Designing a minibinder against an AMIN-like domain protein

The target was an AMIN-like domain-containing protein from a Gemmatimonadota bacterium, possibly a single domain of the full protein.

Target sequence: MVPPGSQDTGFAGTTSAVHRPRPGVPPRILRAVDAKVNPGYDRVTFEFTGDSLPGYHVEYTSGPVRRCGSGDPVVVAGAGRLVVRLEPAQAHDERGNAMFTERDRTLGLPAVKDMKLVCDFEGQVEWVLGVAVAGPYRVSELAGPARLVLDVRHGR

Starting minibinder, 68 residues: DFRAYMDEVRRDNPDFDPALFRAVERFYLRRRGLPGGRAAVRRFLAMLAREHPRHRAILERLAAFLRQ

Predicted complex (target, then binder):
């Protein structure tokens, strides 16, 4: 029987900002970001070292996207720009090594078209996702290892 | 002494971003006197030079001081 799973694309999600501050923790090291297609949504997973997450702030922006260090404009694909700001966090280790050599990744998934690392400075890490439309998303937290999970719903 | 050199560079380059100096100073102080600490600070400075190209020359001078 195929269709018990035909409803597995359903989640309400939000288009409003999601904020979860976590002040007073040491900066968490973001070691990986992965993106995969699922039935009805694309999943982007932000994986950290250790067992705890930083604070996070997720929101759509209509403003220009720029790299925080250089000020250079960043072109982001799609009609929506979903900003994921991680704080306190860093995308480099305690030995001074950058965790991401490829800052601009073209994904071409149904919802998430690309993702761009635009900031790793002053305890803030910021990724911008270019999405096909500024549609509903949901945020969840997983353990073992600590992961922030961002599901962006497919459009019709 | 790297910190004294940083203070000299700060005085001589008033347009250099003070947030960058604070970030380098903080990273250095956590590494001062530790094995591999100078190399870690040099790598951090190289990363910052890529991230902040308007300040690349100064950041590279700071890194070069640590090779001496």
């Amino acid at each position: 029987m195929v269709p018990p799973g035909s409803q597995d694309t359903g989640f309400a999600g939000t288009t409003s900002a999601v904020h979860r501050p976590r002040p007073g923790v040491p900066p968490r090291i973001l070691r990986a970001v992965d993106a995969k297609v699922n039935p009805g949504y694309d999943r982007v997973t932000f994986e950290f070292t250790g067992d705890s997450l930083p604070g996070y702030h997720v929101e759509y922006t209509s403003g220009p996207v720029r790299r925080c260090g250089s000020g250079d404009p960043v072109v982001v694909a799609g009609a929506g720009r979903l900003v994921v700001r991680l704080e306190p966090a860093q995308a480099h280790d305690e030995r001074g090594n950058a965790m991401f050599t490829e800052r601009d990744r073209t994904l071409g998934l149904p919802a998430v078209k690309d993702m761009k690392l635009v900031c790793d400075f002053e305890g803030q890490v910021e990724w911008v996702l270019g999405v096909a439309v500024a549609g509903p998303y949901r945020v969840s937290e997983l353990a073992g290892p600590a992961r922030l999970v961002l599901d962006v719903r497919h459009g019709r | 002494d790297f910190r004294a050199y940083m203070d000299e560079v700060r005085r001589d380059n008033p347009d250099f971003d003070p947030a960058l100096f604070r970030a380098v100073e903080r990273f250095y102080l956590r590494r001062r006197g530790l094995p591999g600490g100078r190399a870690a600070v040099r790598r951090f400075l190289a990363m910052l030079a890529r991230e902040h190209p308007r300040h690349r020359a100064i950041l590279e001078r700071l890194a070069a001081f640590l090779r001496q």

The site considered here comprised the target's strand residues Asp120 and Phe121 and its loop residues Gly69 to Gly71, His92 to Ala98, Arg103 and Glu122. Every structure and binding outcome below was computed rather than measured.

Each candidate was made from the best binder so far, called the parent, and compared with it. The first parent was the starting design, which the model could not place confidently on the target.

1. Changing Ala23 to His in helix 2 and Phe44 to Trp in helix 3 was predicted to impair binding. Both substitutions added bulk, but neither parent nor candidate had a reliable pose, so no contact explained the loss.

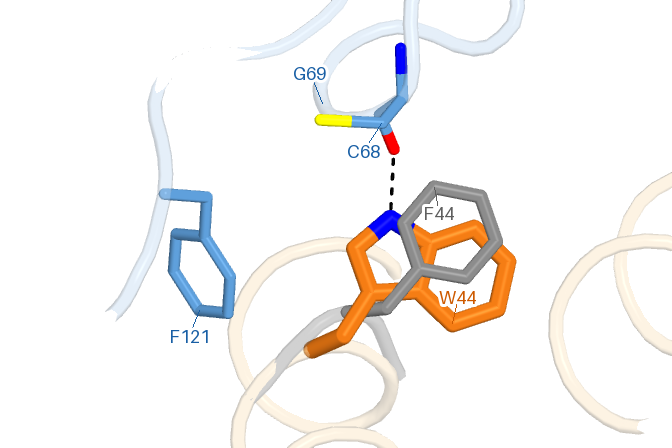
Phe44 to Trp is shown with the old side chain in gray, the new one in orange, and the target's Cys68, Gly69 and Phe121 in blue. These views use one predicted model apiece and draw its polar contacts as dashes; the text counts only contacts that most of the models share.

2. With Phe44 to Asn in helix 3 and Pro53 to Glu in a loop, the candidate was less likely to bind, by the model. An aromatic ring and a rigid proline gave way to polar residues. Placement remained uncertain, and the two effects could not be separated.

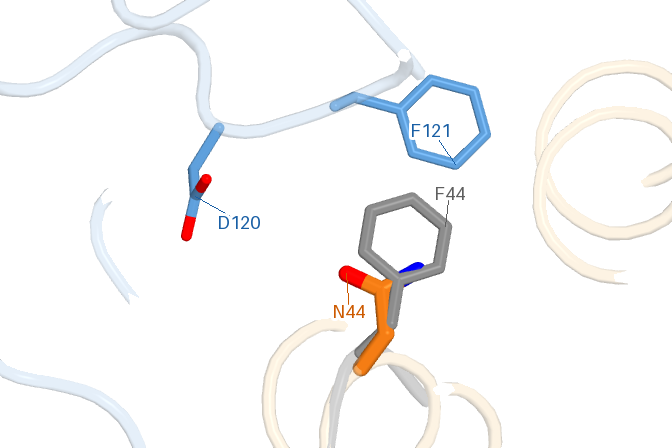
Phe44 to Asn is shown with the target's Asp120 and Phe121.

3. Arg43 to Tyr, in helix 3, was predicted to impair binding. It traded a flexible, positive side chain for a neutral ring, with no dependable pose to show why that mattered.

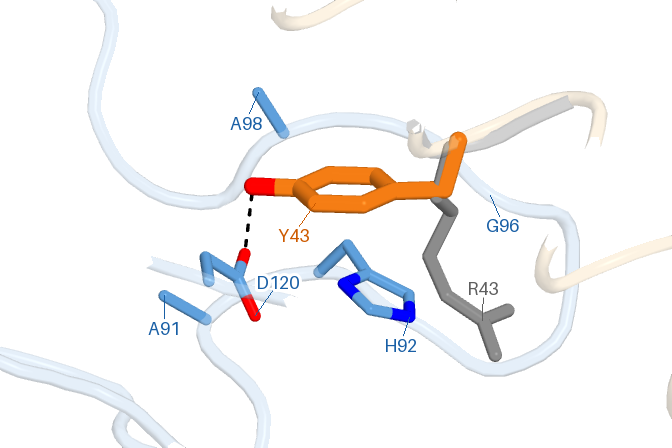
Arg43 to Tyr appears with target residues including His92, Gly96 and Ala98.

4. Arg26 to Met, in helix 2, made binding less likely, by the model. Methionine kept much of the length without the charge, but the interface stayed unresolved.

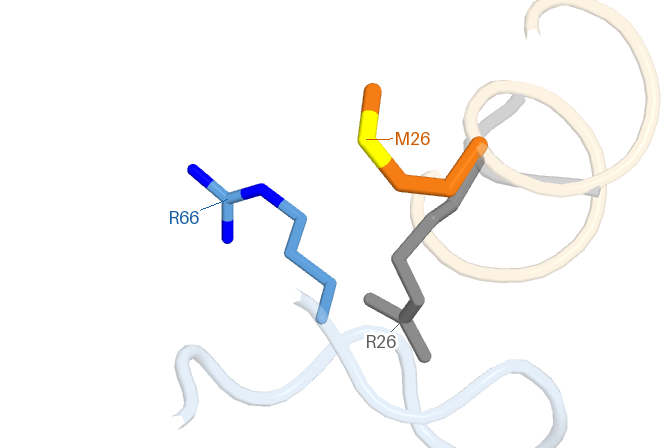
Arg26 to Met is shown with the target's Arg66.

5. The same exchange in helix 3, Arg50 to Met, was predicted to impair binding. Again, there were no trustworthy contacts to compare.

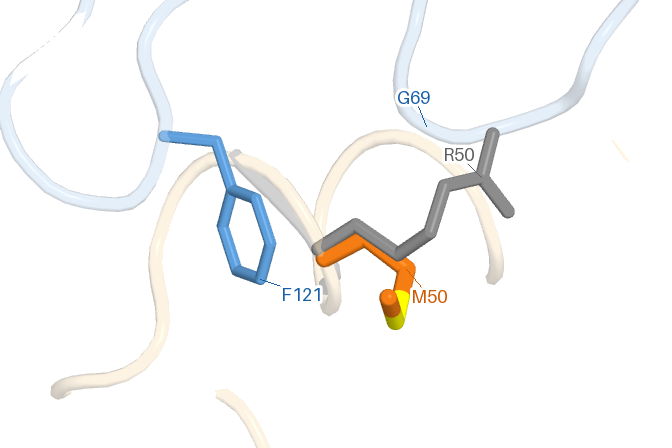
Arg50 to Met appears with the target's Gly69 and Phe121.

6. A candidate combining Arg31 to Ile in helix 2 with Arg54 to Met in a loop was less likely to bind, by the model. Two charged side chains became hydrophobic, and no clear pose emerged to explain the result. The starting design remained the parent.

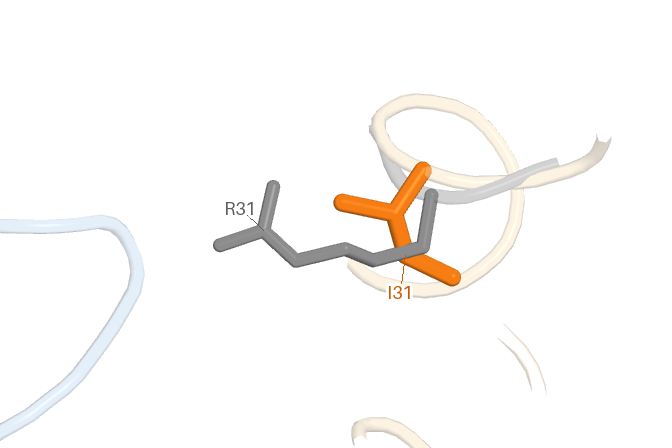
Arg31 to Ile is shown with no target residue close enough to draw.

7. Ala23 to Ser, in helix 2, was predicted to improve binding greatly. The binder now had a defined pose, in which Ser23 just grazed the target's Phe121 and Glu122. A small hydroxyl group may have suited the space beside that glutamate, although such light contact hardly explained so large a gain. This candidate became the parent.

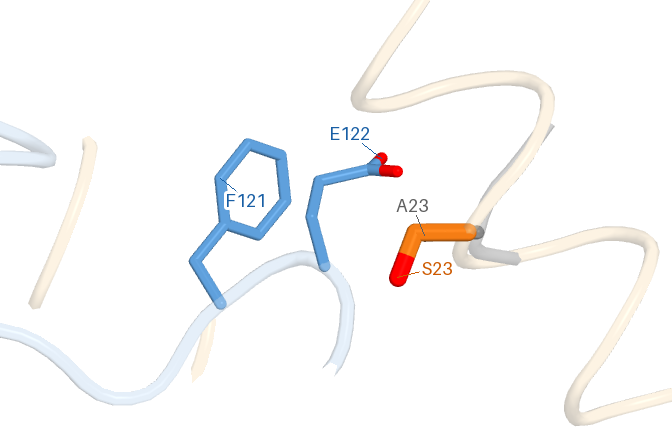
Ala23 to Ser is shown with the target's Phe121 and Glu122.

8. By the model, Leu20 to Trp in helix 2 made binding far less likely. Leucine had rested against the target's Phe121, whereas the candidate could not be placed reliably. The much larger indole ring probably did not fit this hydrophobic contact.

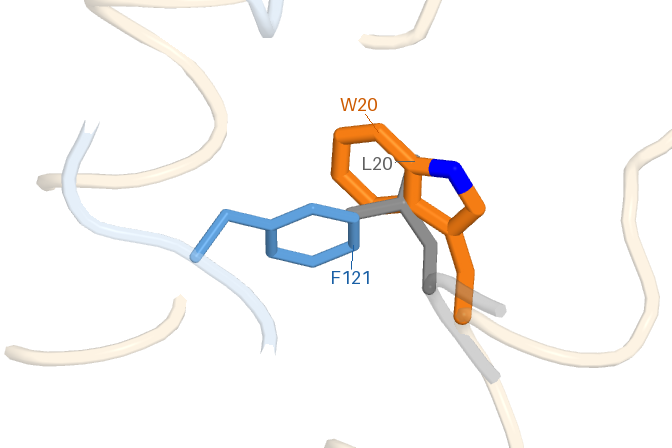
Leu20 to Trp appears with the target's Phe121.

9. Arg31 to Lys, in helix 2, was predicted to impair binding severely. Arginine had lain against the target's Glu94 and hydrogen-bonded to its backbone, and with lysine the pose became uncertain. Since both are positive, arginine's reach or its flat hydrogen-bonding group seemed to matter beyond charge.

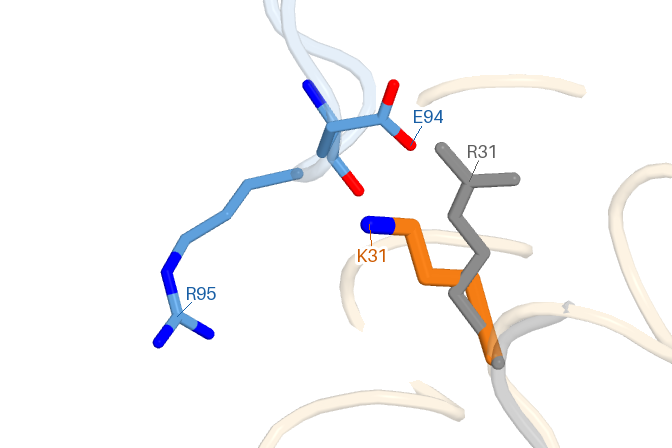
Arg31 to Lys is shown with the target's Glu94 and Arg95.

10. With Ala19 to Arg in helix 2, the candidate was far more likely to bind, by the model. Both side chains contacted the target's Phe121 and Glu122, but the binder's Arg26 now gained a salt bridge to that glutamate. Arg19 may have helped settle the helix against this acidic spot. The substitution was carried forward alongside Ser23.

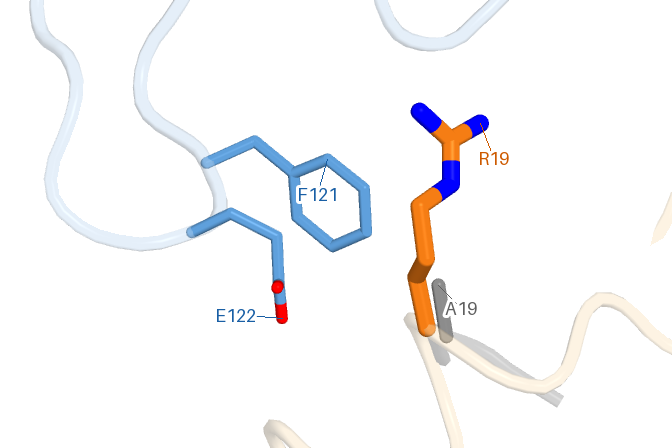
Ala19 to Arg appears with the target's Phe121 and Glu122.

11. Together, Arg22 to Tyr in helix 2 and Ala40 to Trp in helix 3 were predicted to impair binding greatly. In the parent, Arg22 formed a salt bridge with the target's Glu122, and Ala40 sat against the target's Arg95. The candidate had no dependable pose, which could have reflected lost charge pairing, crowding or both.

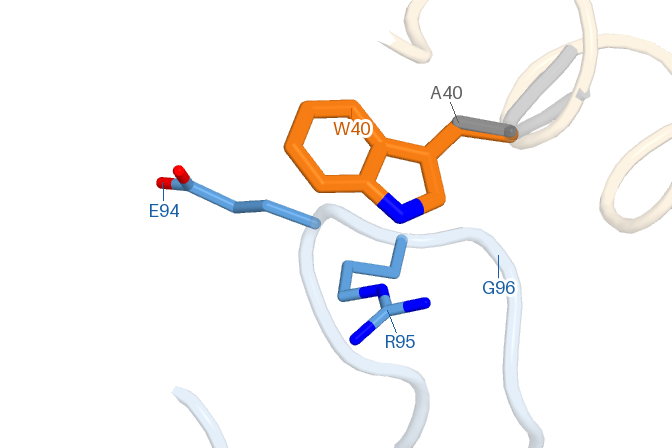
Ala40 to Trp is shown with the target's Glu94, Arg95 and Gly96.

12. The loop substitution His52 to Ser left the candidate less likely to bind, by the model. Histidine had packed against the target's Gly69 and Phe121, while serine made no lasting contact and the binder adopted another pose. The ring may have helped hold this loop on the target.

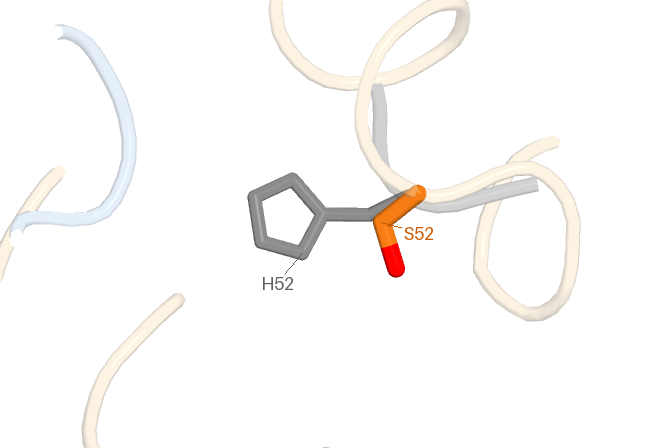
His52 to Ser appears with no target residue near enough to draw.

13. Pairing Ser23 to Asn in helix 2 with Ala40 to Gln in helix 3 was predicted to impair binding sharply. The binder shifted, and position 23 left the target's Phe121 and Glu122 to hydrogen-bond with the backbone of the target's Ser70. Position 40 moved from the target's Arg95 to brush its Phe121 and Glu122. Either larger side chain might have disrupted the earlier fit, and a new hydrogen bond did not guarantee a better design.

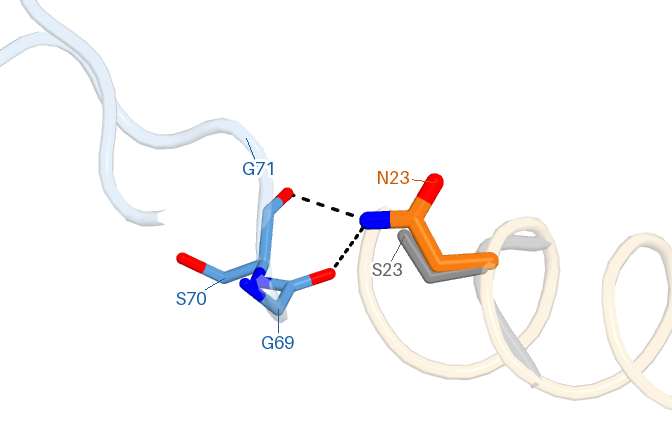
Ser23 to Asn is shown with the target's Gly69, Ser70 and Gly71.

14. Arg42 to Glu in helix 3 and His55 to Ser in a loop were together predicted to improve binding. Neither position touched the target consistently, before or after, so contacts did not explain the gain. An effect on the binder's own shape or charge balance was possible, but neither substitution could be credited alone. Both passed into the new parent.

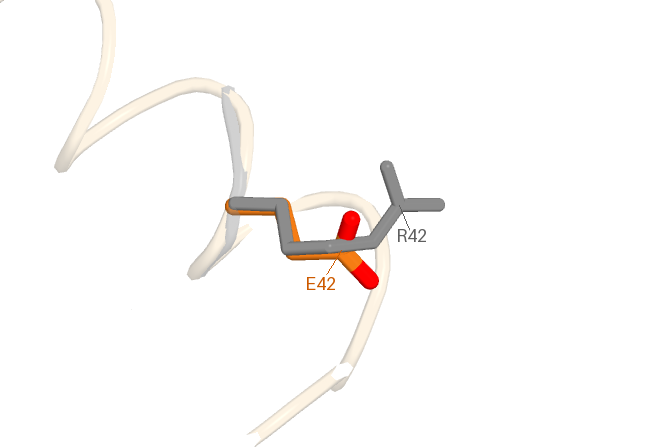
Arg42 to Glu is shown with no target residue within drawing range.

15. His52 to Gln, in a loop, made binding far less likely, by the model. Histidine's packing against the target's Gly69 and Phe121 gave way to an uncertain pose. Glutamine is polar and similar in length, so this result, like the serine one, suggested that the flat ring mattered.

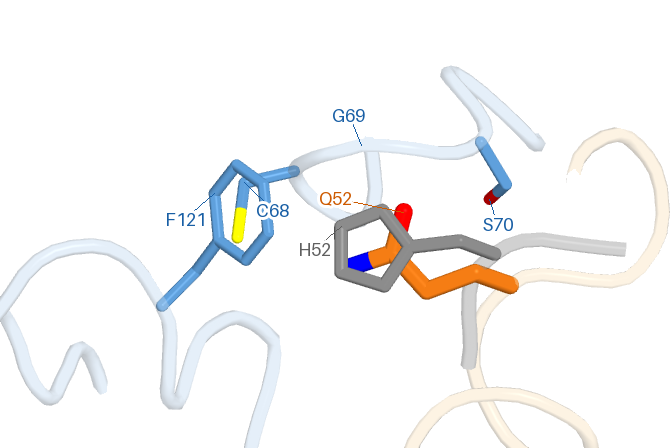
His52 to Gln appears with the target's Cys68, Gly69, Ser70 and Phe121.

16. Phe27 to Tyr, in helix 2, was predicted to impair binding severely. Phenylalanine had leaned on the target's Glu94, and one added hydroxyl left the model unsure where the binder belonged. That group may have lacked room or a hydrogen-bonding partner.

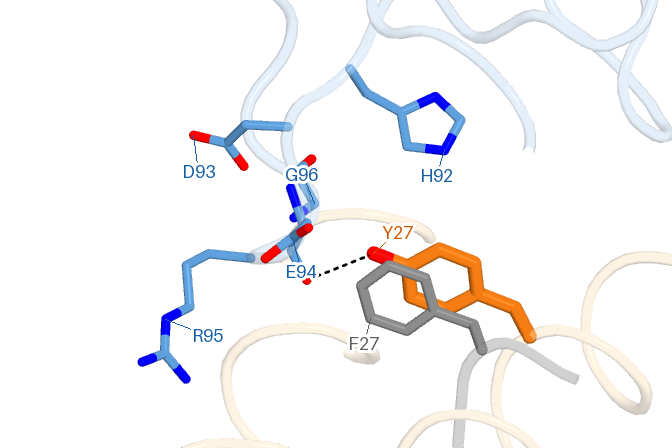
Phe27 to Tyr is shown with the target's loop from His92 to Gly96.

17. With Arg19 to Ala in helix 2, the candidate was less likely to bind, by the model. Alanine still met the target's Phe121 and Glu122, so the contact partners did not explain the loss. The result agreed with candidate 10 in suggesting that arginine's charge or larger surface helped here.

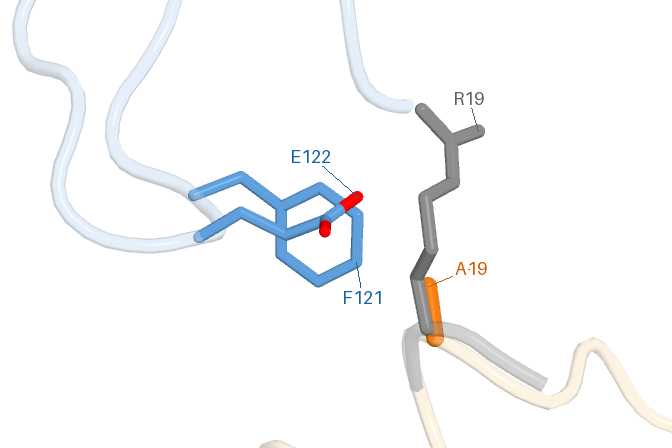
Arg19 to Ala appears with the target's Phe121 and Glu122.

The best design overall was candidate 14, carrying Ala19 to Arg, Ala23 to Ser, Arg42 to Glu and His55 to Ser. By the model, it was far more likely to bind than the starting design, and its interface was predicted with confidence.

Final sequence: DFRAYMDEVRRDNPDFDPRLFRSVERFYLRRRGLPGGRAAVERFLAMLAREHPRSRAILERLAAFLRQ

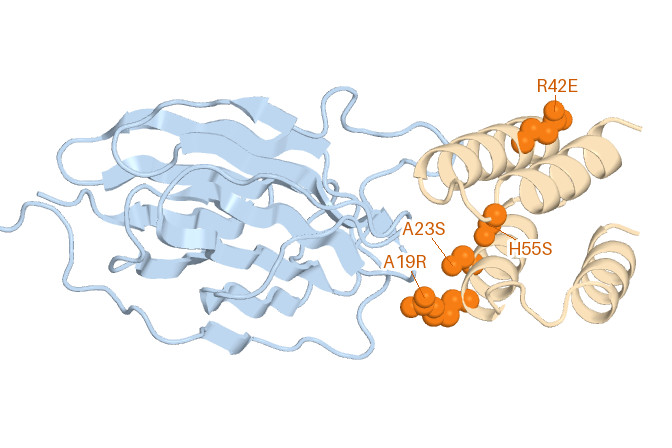
The whole final complex is shown with the target in pale blue, the binder in pale orange, and side chains that differ from the start as orange spheres.

The predictions favored a binder whose helix 2 met the target's Phe121 and Glu122 with both hydrophobic packing and positive charge. The binder's Leu20 lay against the ring, Arg19 contacted both residues, and Arg22 and Arg26 formed salt bridges with the glutamate. In the final model, the small Ser23 also hydrogen-bonded to that glutamate. Farther along the helix, Phe27 and Arg31 packed against the target's Glu94, with Arg31 adding a salt bridge and a hydrogen bond to its backbone.

In helix 3, the binder's small Ala40 sat against the target's Arg95, while Arg43 reached along the target's Arg95 to Asn97 with hydrogen bonds and packing. The binder's hydrophobic Phe44 and Met47 met the target's His92. Beyond them, the binder's His52 contacted the target's Gly69 and Phe121, and the binder's Glu51, Pro53 and Arg54 engaged the target's Ser70. Of this group, only His52 was changed alone in a parent with a defined pose.

Overall, the predictions favored arginine at binder positions 19 and 31, leucine at 20, serine at 23, phenylalanine at 27 and histidine at 52. Less directly, they supported arginine at 22, 26 and 43 and a small residue at 40. They argued against extra bulk at close contacts, and against assuming that similar residues were interchangeable: lysine at 31, tyrosine at 27 and glutamine at 52 each greatly impaired predicted binding.